A nanobody against a helical face of ZapA

A helical surface that mixes hydrocarbon with charge poses a double problem: a binder must cover the nonpolar side chains while leaving the charged ones either solvated or paired. The site here, on the cell division protein ZapA from Cytophagia, sets leucines, methionines and tyrosines among lysines and acids. Every statement about binding comes from a predicted assessment of the interface, so structures and outcomes alike are computed, not measured.

Target sequence: MSQKLPCNIILGIQALALKVQPEEEFCVRKAAKLVNELVKYYEKKTNQTDPGTVMAMVALDLAMCGIKFDNELDEHLHQTQTKNSELLELINSFSN

Starting nanobody: QVKLQQSGGGLVQPGGSLRLSCAASESISSFKAMGWYRQAPGNQRELVATILSFGLTNYADSVKGRFTISRDNAKNTVYLQMNNLEPGDTAVYYCNLDRFLADGGSEDYWGQGTQVTVSS

Here is the predicted structure of the unmutated complex.
């Protein structure tokens, strides 16, 4: 029933022929655009044009961003759980 | 708005050394790239050295082995140590701190420029 869409992208010089769910296509294309903008950025900032070296820089950058985001999300979730527990205690104090 | 204050240039004889400093008004840890560029009269501005947020350094071929870029995150300062200077190194040197924007743009900030003159 679900139909996958052809989604052909280029990352640096590497072409990928993907088939994706329709709801994923926008995200895949946006991610490819971001990767290619980072490739251009690091080529400019380092005068490095070797595709493998530049892609390693991009991969490290994006992996670090993902790790930092996961850490921030965990901290926010913990703060929310703490506030929910405090609110529940306050609500229960009124039931006497 | 980030402000960059440069210091450390001047006149030096061939074979001499100088250290350039670039102090930022806020944390330098938020920039993806920090670097030094130079522009001699009649020429385009050229990249001299870059240090990336994760510590990778890169140098123009003409300065490899003579120049060293470094940073001190506690002082929000980027340095360029220039050794064994040659007359061809004579230029105005500019520091640059740059943020990458996810939409493909960038926010970059430039220091005011520091003259380095190498002459006998």

Numbering is sequential along each chain and follows no antibody scheme. Substitutions are always in the nanobody, and the residues they contact belong to ZapA. Each design is made from, and compared with, the best design so far.

The first design is Leu52Arg + Ala102Arg. Leu52, in CDR2, rests on target Tyr42 and Thr46, while Ala102, in CDR3, grazes Leu34. The pair ranks far lower than the start, and no reliable complex is predicted. Placing charges against largely nonpolar neighbors may cost more in hydration than it returns.

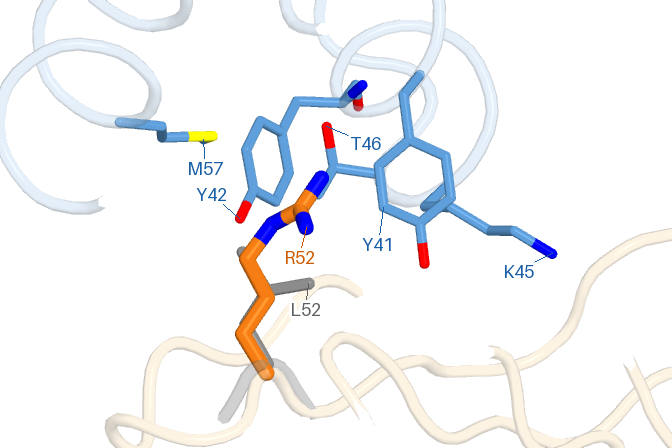
Leu52Arg overlaid on the earlier pose near target Tyr42 and Thr46, with the old side chain gray, the new one orange and target residues blue. In every panel, a dashed line is a polar contact in that particular model; only those that persist from model to model count as bonds in the text.

Leu52His + Leu56Phe changes the same leucine and a CDR2 neighbor that touches target Met57. It is computed to be strongly unfavorable, and the binding geometry becomes uncertain. Flat rings may fit poorly where branched aliphatic groups sat, though either substitution could be responsible.

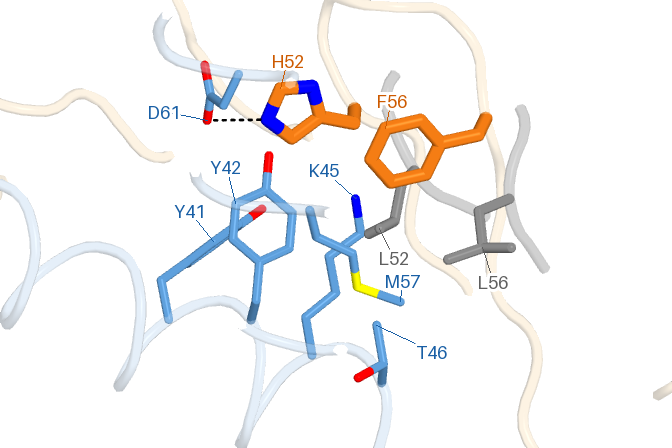
Leu52His + Leu56Phe beside target Tyr42, Thr46 and Met57.

Asp98Val + Gly104Arg alters CDR3, where Asp98 lies against target Tyr41 and forms a salt bridge with Lys45, and Gly104 brushes Glu37. This design ranks much lower, with no dependable pose. Valine cannot accept a hydrogen bond, which plausibly leaves the lysine short of a partner.

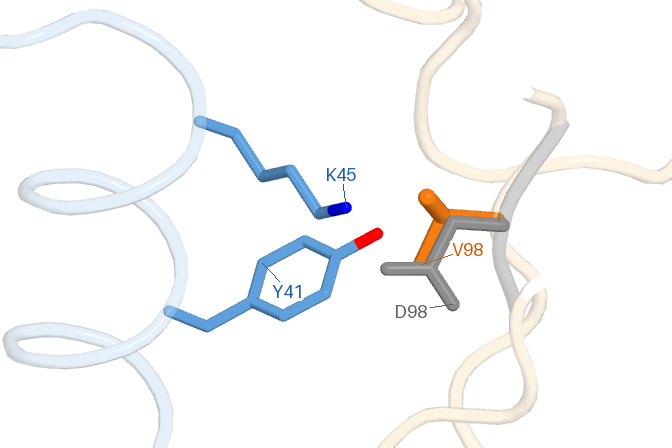
Asp98Val overlaid on the earlier pose near target Tyr41 and Lys45.

Lys32Ser + Asp98Ser replaces that aspartate along with a CDR1 lysine that touches target Tyr41 and pairs with Asp61. The result ranks higher and becomes the best design so far. Ser32 keeps the Tyr41 contact, Ser98 hydrogen-bonds to Tyr41 and Lys45, and nanobody Ser106 now reaches Tyr41 too. Both original salt bridges are gone, suggesting that well-placed neutral hydrogen bonds can make up for ion pairs here.

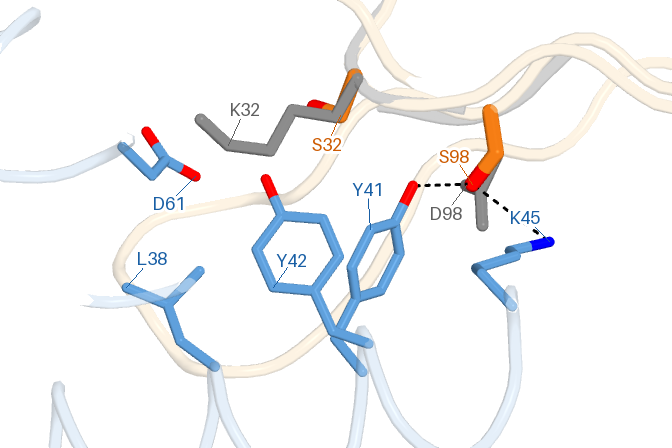
Lys32Ser + Asp98Ser around target Tyr41, Lys45 and Asp61.

In Thr50Ala + Leu52Tyr, the CDR2 threonine being replaced hydrogen-bonds to the backbone of target Lys45, and the leucine covers Tyr42 and Thr46. The change is computed to be highly unfavorable. Ala50 makes no lasting contact, and Tyr52 takes up the backbone bond but leaves Tyr42. Nanobody Leu47 and Asn58 also lose Thr46, so the likely cost is looser packing around that target residue.

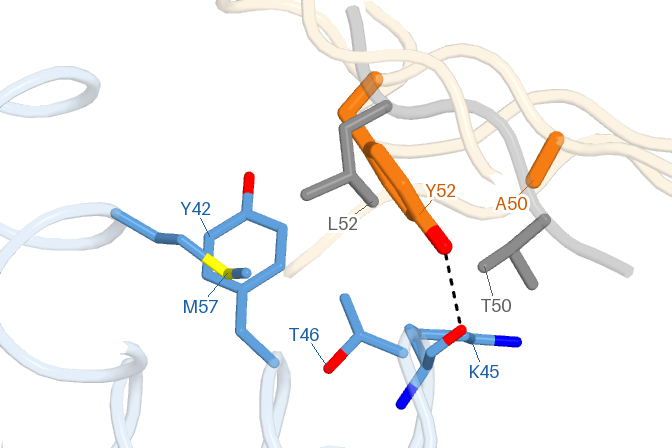
Thr50Ala + Leu52Tyr near target Tyr42, Lys45 and Thr46.

Ser98Leu + Ala102Val enlarges the serine bonded to target Tyr41 and Lys45 and the alanine at the edge of Leu34. It ranks far lower, and the model finds no convincing arrangement. Leucine, like valine before it, offers no polar group at position 98 and may crowd the site.

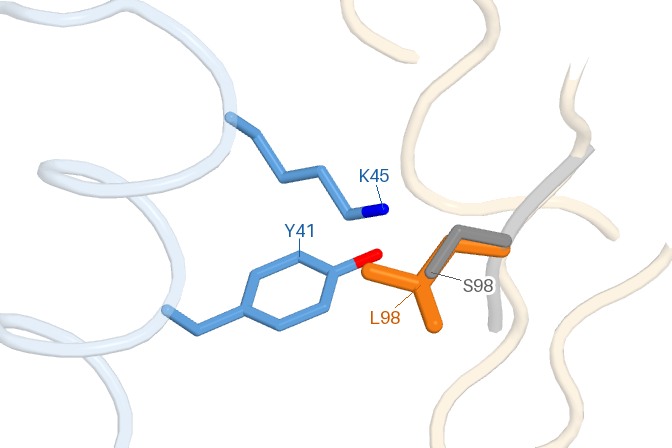
Ser98Leu overlaid on the earlier pose near target Tyr41 and Lys45.

Asn58His + Ser98Met pairs another change to that serine with one in CDR2, where Asn58 touches target Thr46. The ranking drops steeply and the pose is unresolved. Methionine is flexible but a poor substitute for a hydroxyl; the histidine's share cannot be separated out.

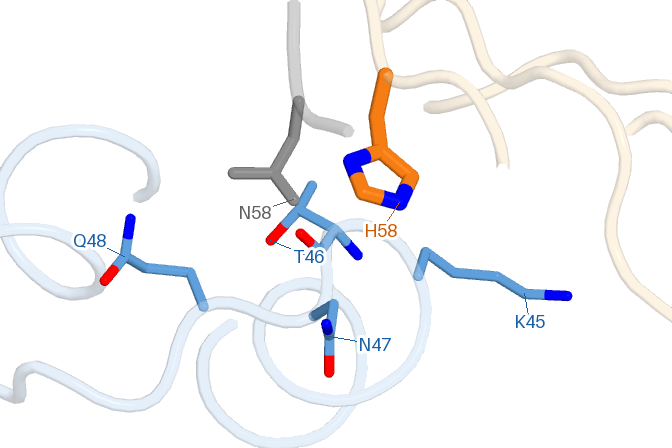
Asn58His beside target Thr46, Asn47 and Gln48.

Phe100Leu + Gly104Ser acts on a CDR3 ring that spans target Leu34, Glu37, Leu38 and Tyr41, and on the glycine near Glu37. This is computed to be very unfavorable. Ser104 meets Glu37, but Leu100 retains only Leu38 and Tyr41. Being hydrophobic is apparently not enough without the reach of the ring.

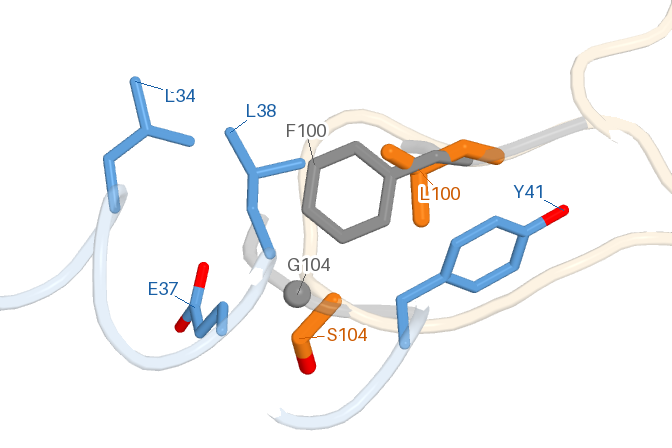
Phe100Leu + Gly104Ser against target Leu34, Glu37, Leu38 and Tyr41.

Next comes Leu52Ser + Asn58Arg + Ser106Val + Asp108Asn. Leu52 lies on target Tyr42 and Thr46, Asn58 on Thr46 and Ser106 on Tyr41, while Asp108 in CDR3 forms a salt bridge with Lys45. The set ranks much lower and yields no trustworthy complex. It removes nonpolar bulk and a charge partner together, so the cause cannot be localized.

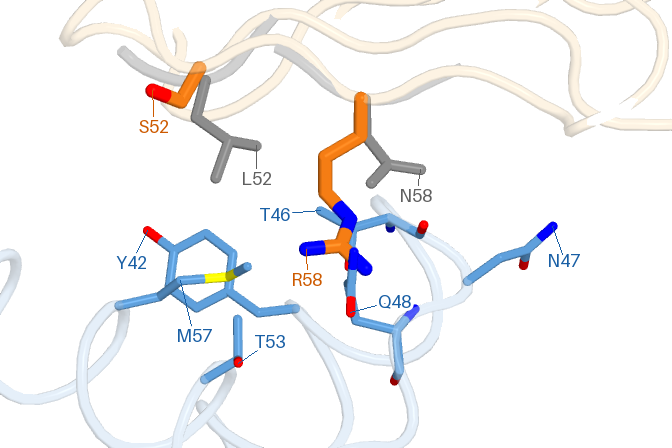
Leu52Ser + Asn58Arg overlaid on the earlier pose near target Tyr42, Thr46 and Gln48.

Leu52Ile + Phe54Ala + Ser98Lys + Gly104Tyr revisits positions facing target Tyr42, Lys45 and Glu37, and includes Phe54 of CDR2, which covers Tyr42, Met57, Leu60 and Met64. It is computed to be strongly unfavorable, with no settled geometry. Alanine would uncover that hydrophobic patch, and Lys98 would put a positive charge beside target Lys45; either could be enough.

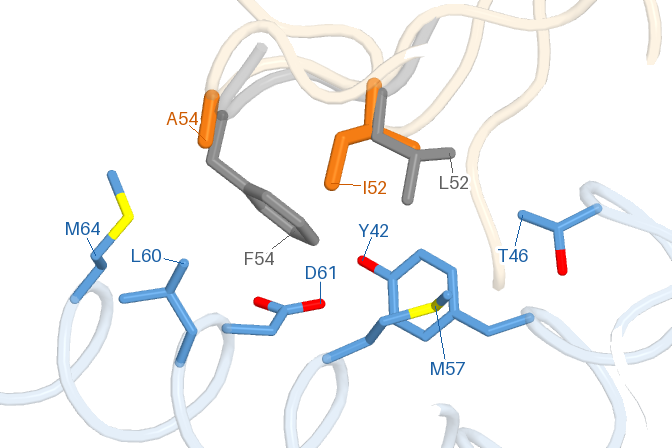
Leu52Ile + Phe54Ala overlaid on the earlier pose near target Tyr42, Met57, Leu60 and Met64.

Phe54Met + Gly104Asn changes the same phenylalanine and the glycine bordering target Glu37. The ranking is essentially unchanged, and the serine pair remains the best design so far. Met54 touches Leu60, Asp61 and Met64, and Asn104 skims Glu37 and Lys40. Nanobody Leu52 picks up Met57, and Asp103 bonds to Lys33 and Glu37, gains that may offset losing the ring.

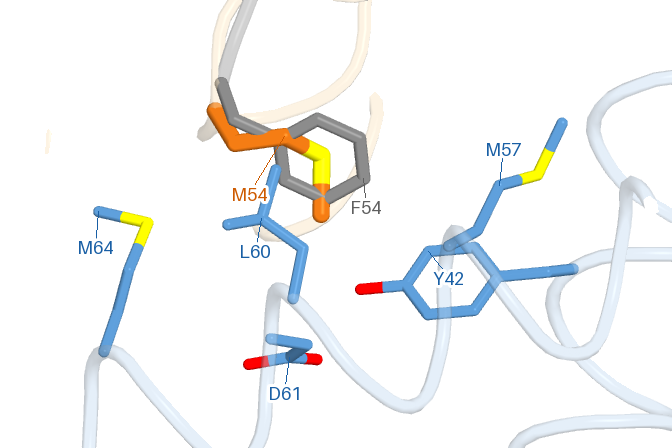
Phe54Met among target Tyr42, Met57, Leu60, Asp61 and Met64.

Asn58Val + Leu101Val replaces the asparagine on target Thr46 and a CDR3 leucine with no persistent target contact. This design ranks higher, and both valines are carried forward. Val58 stays on Thr46, perhaps suiting its methyl group, and Val101 remains clear of the target. Nanobody Ser98 settles against Lys45, while Asp103 gains a salt bridge to Lys33 and a backbone hydrogen bond to Glu37. The contacts do not reveal which valine matters more.

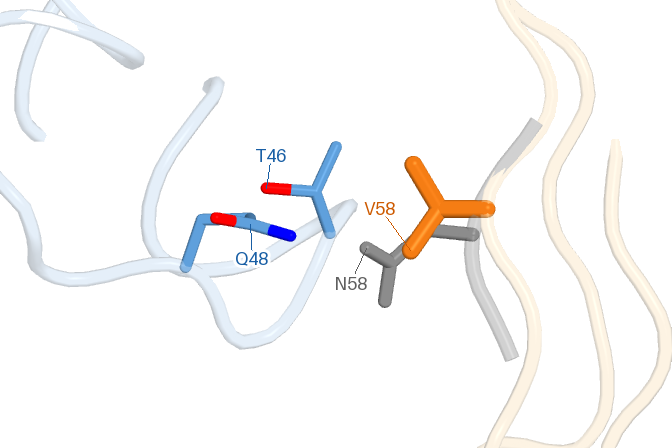
Asn58Val beside target Thr46 and Gln48.

Ser98Lys + Phe100Gln changes both the serine linking target Tyr41 and Lys45 and the ring over Leu34 and Leu38. It falls far lower in the ranking, without a credible pose. Charge repulsion at one position and lost nonpolar cover at the other are both likely penalties.

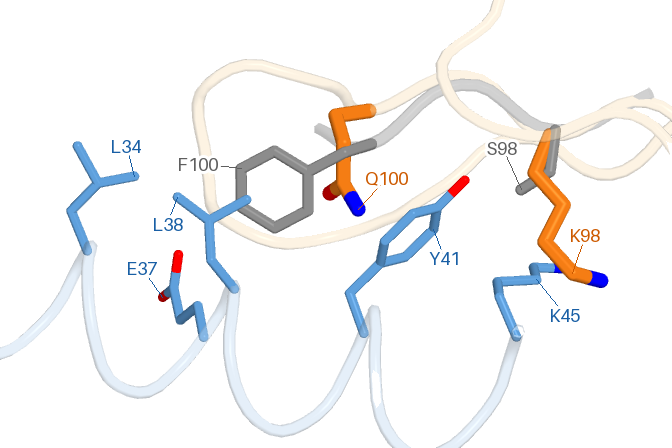
Ser98Lys + Phe100Gln overlaid on the earlier pose near target Leu34, Leu38, Tyr41 and Lys45.

Ser32Arg + Thr50Val + Ala102Phe + Asp103Gly involves every CDR. Ser32 touches target Tyr41, Thr50 bonds to the Lys45 backbone, and Ala102 grazes Leu34 and Glu37. Asp103 pairs with Lys33 but also sits near the like-charged Glu37. The combination is computed to be favorable and becomes the best design so far.

Arg32 restores the salt bridge to target Asp61 while keeping Tyr41, and Val50 trades its hydrogen bond for contact with Thr46. Phe102 spreads over Lys30, Lys33, Leu34 and Glu37. Gly103 gives up the Lys33 salt bridge but keeps the backbone bond to Glu37 without the repulsion. Each could help, and none is tested alone.

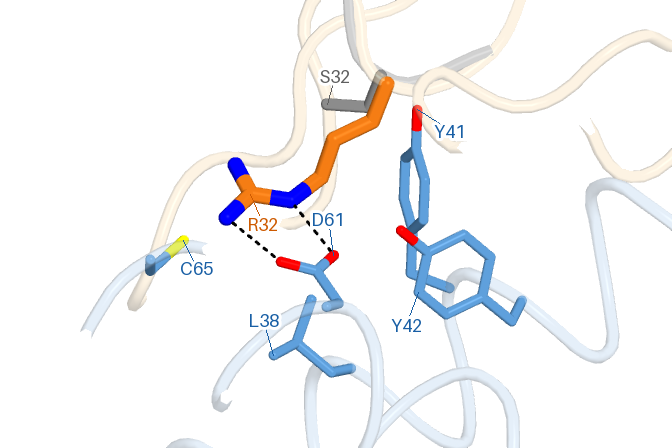
Ser32Arg near target Leu38, Tyr41 and Asp61.

Phe54Met + Leu56Val + Val58Pro + Asn96Ser alters the CDR2 residues on the target's Leu60 patch, Met57 and Thr46, plus a CDR3 asparagine just within reach of Lys45. It ranks lower. Met54 gains Asp61 but misses Met64, Val56 scarcely reaches Met57, Pro58 keeps Thr46, and Ser96 loses contact. Since Met54 was tolerated earlier, the shortened side chains or the rigid proline may be responsible.

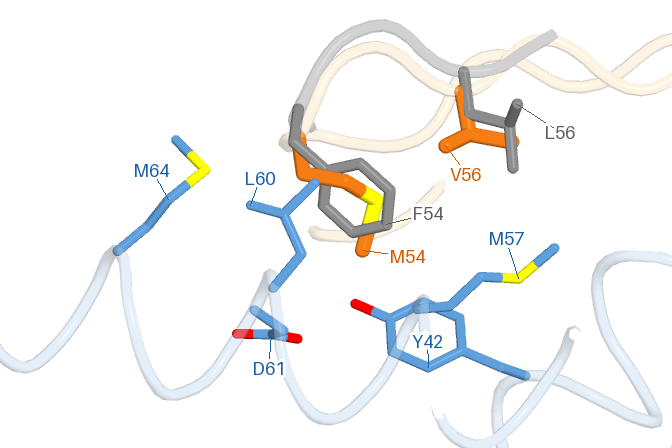
Phe54Met + Leu56Val near target Met57, Leu60 and Met64.

Phe100Val + Asp108Glu shrinks the ring lying between target Leu34 and Tyr41 and lengthens the acid paired with Lys45. The design is computed to be markedly unfavorable. Glu108 preserves the salt bridge, but Val100 holds only Leu38 and Tyr41, and nanobody Phe102 shifts toward Leu38, abandoning Lys30 and Lys33. This suggests that Phe100 also helps position the neighboring ring.

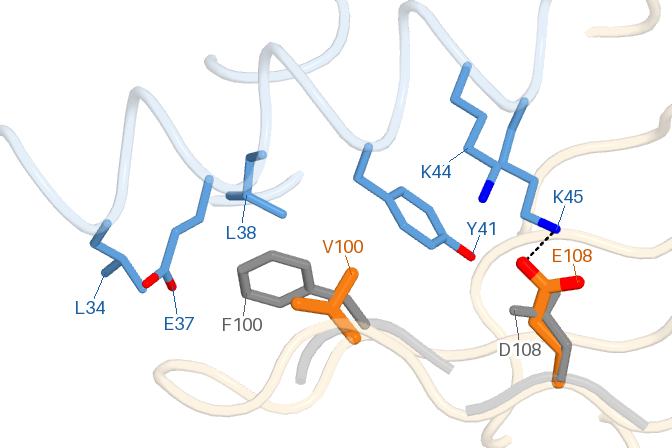
Phe100Val + Asp108Glu along target Leu34, Leu38, Tyr41 and Lys45.

Ala33Gln + Leu52Tyr enlarges a CDR1 alanine against target Lys45 and the leucine on Tyr42 and Thr46. It ranks far lower, and no clear binding mode emerges. Crowding is plausible, particularly as the earlier Tyr52 design lost neighboring contacts.

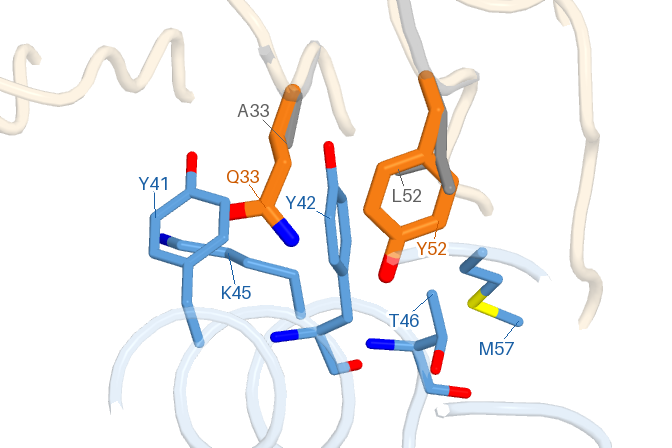
Ala33Gln + Leu52Tyr overlaid on the earlier pose near target Tyr42, Lys45 and Thr46.

Arg32Phe + Asn96His replaces the arginine on target Tyr41 and Asp61 and the asparagine at the fringe of Lys45. The computed effect is large and unfavorable, leaving the pose in doubt. Serine served at position 32 without a salt bridge, so ring bulk at either position is a likelier cause than lost charge alone.

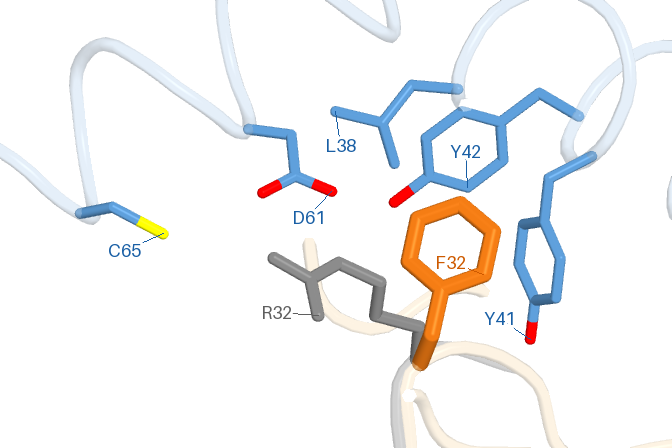
Arg32Phe overlaid on the earlier pose near target Tyr41 and Asp61.

Leu56Met + Phe100Glu changes the leucine on target Met57 and the ring across Leu34, Glu37, Leu38 and Tyr41. This pair ranks much lower. Met56 keeps Met57 and nanobody Arg32 gains Leu38, but Glu100 loses Leu34 and brings its negative charge close to Glu37. That repulsion may explain why nanobody Phe102 also leaves Lys33 and Glu37.

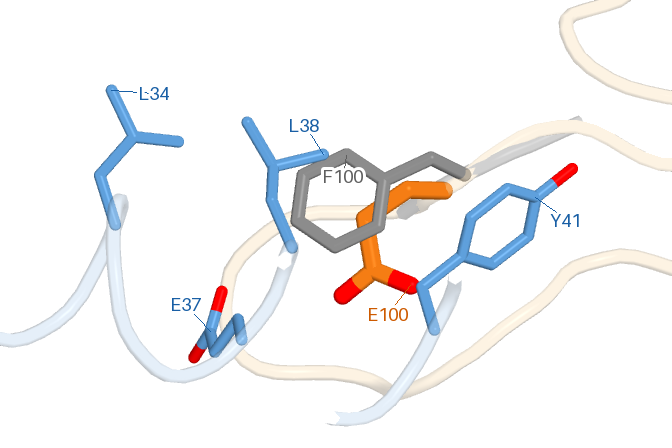
Phe100Glu facing target Leu34, Glu37, Leu38 and Tyr41.

The best design overall differs from the start by Lys32Arg + Thr50Val + Asn58Val + Asp98Ser + Leu101Val + Ala102Phe + Asp103Gly. It ranks far higher than the starting nanobody, although its predicted interface carries only moderate confidence.

Final nanobody: QVKLQQSGGGLVQPGGSLRLSCAASESISSFRAMGWYRQAPGNQRELVAVILSFGLTVYADSVKGRFTISRDNAKNTVYLQMNNLEPGDTAVYYCNLSRFVFGGGSEDYWGQGTQVTVSS

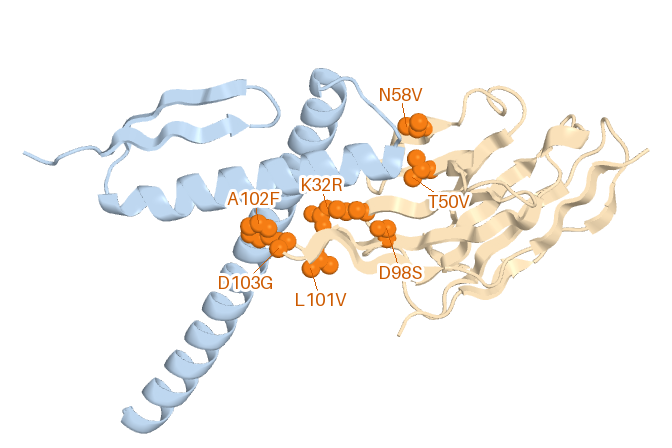
The whole final complex, with the target pale blue, the nanobody pale orange and side chains that differ from the start as orange spheres.

Because substitutions always came in groups, the lessons for single positions are inferences. The predictions favor broad nonpolar cover of this site. Nanobody Phe100 spans the target's Leu34 to Tyr41 stretch, and Phe102 extends that cover toward Lys30. In CDR2, they favor leucine at 52 against Tyr42 and Thr46, compact valines at 50 and 58 around Thr46, and leucine at 56 on Met57. Position 54 appears to need a large hydrophobic group over Leu60 and Met64, with phenylalanine preferred and methionine sometimes tolerated.

Around target Tyr41 and Lys45, the predictions favor small or polar nanobody residues: a hydrogen-bonding serine at 98, alanine at 33 and an aspartate at 108 to pair with the lysine. Arginine at 32 suits target Asp61, though that salt bridge seems dispensable. They disfavor replacing Leu52 or Phe100, putting greasy or long side chains at 98, and bringing like charges near target Glu37 or Lys45.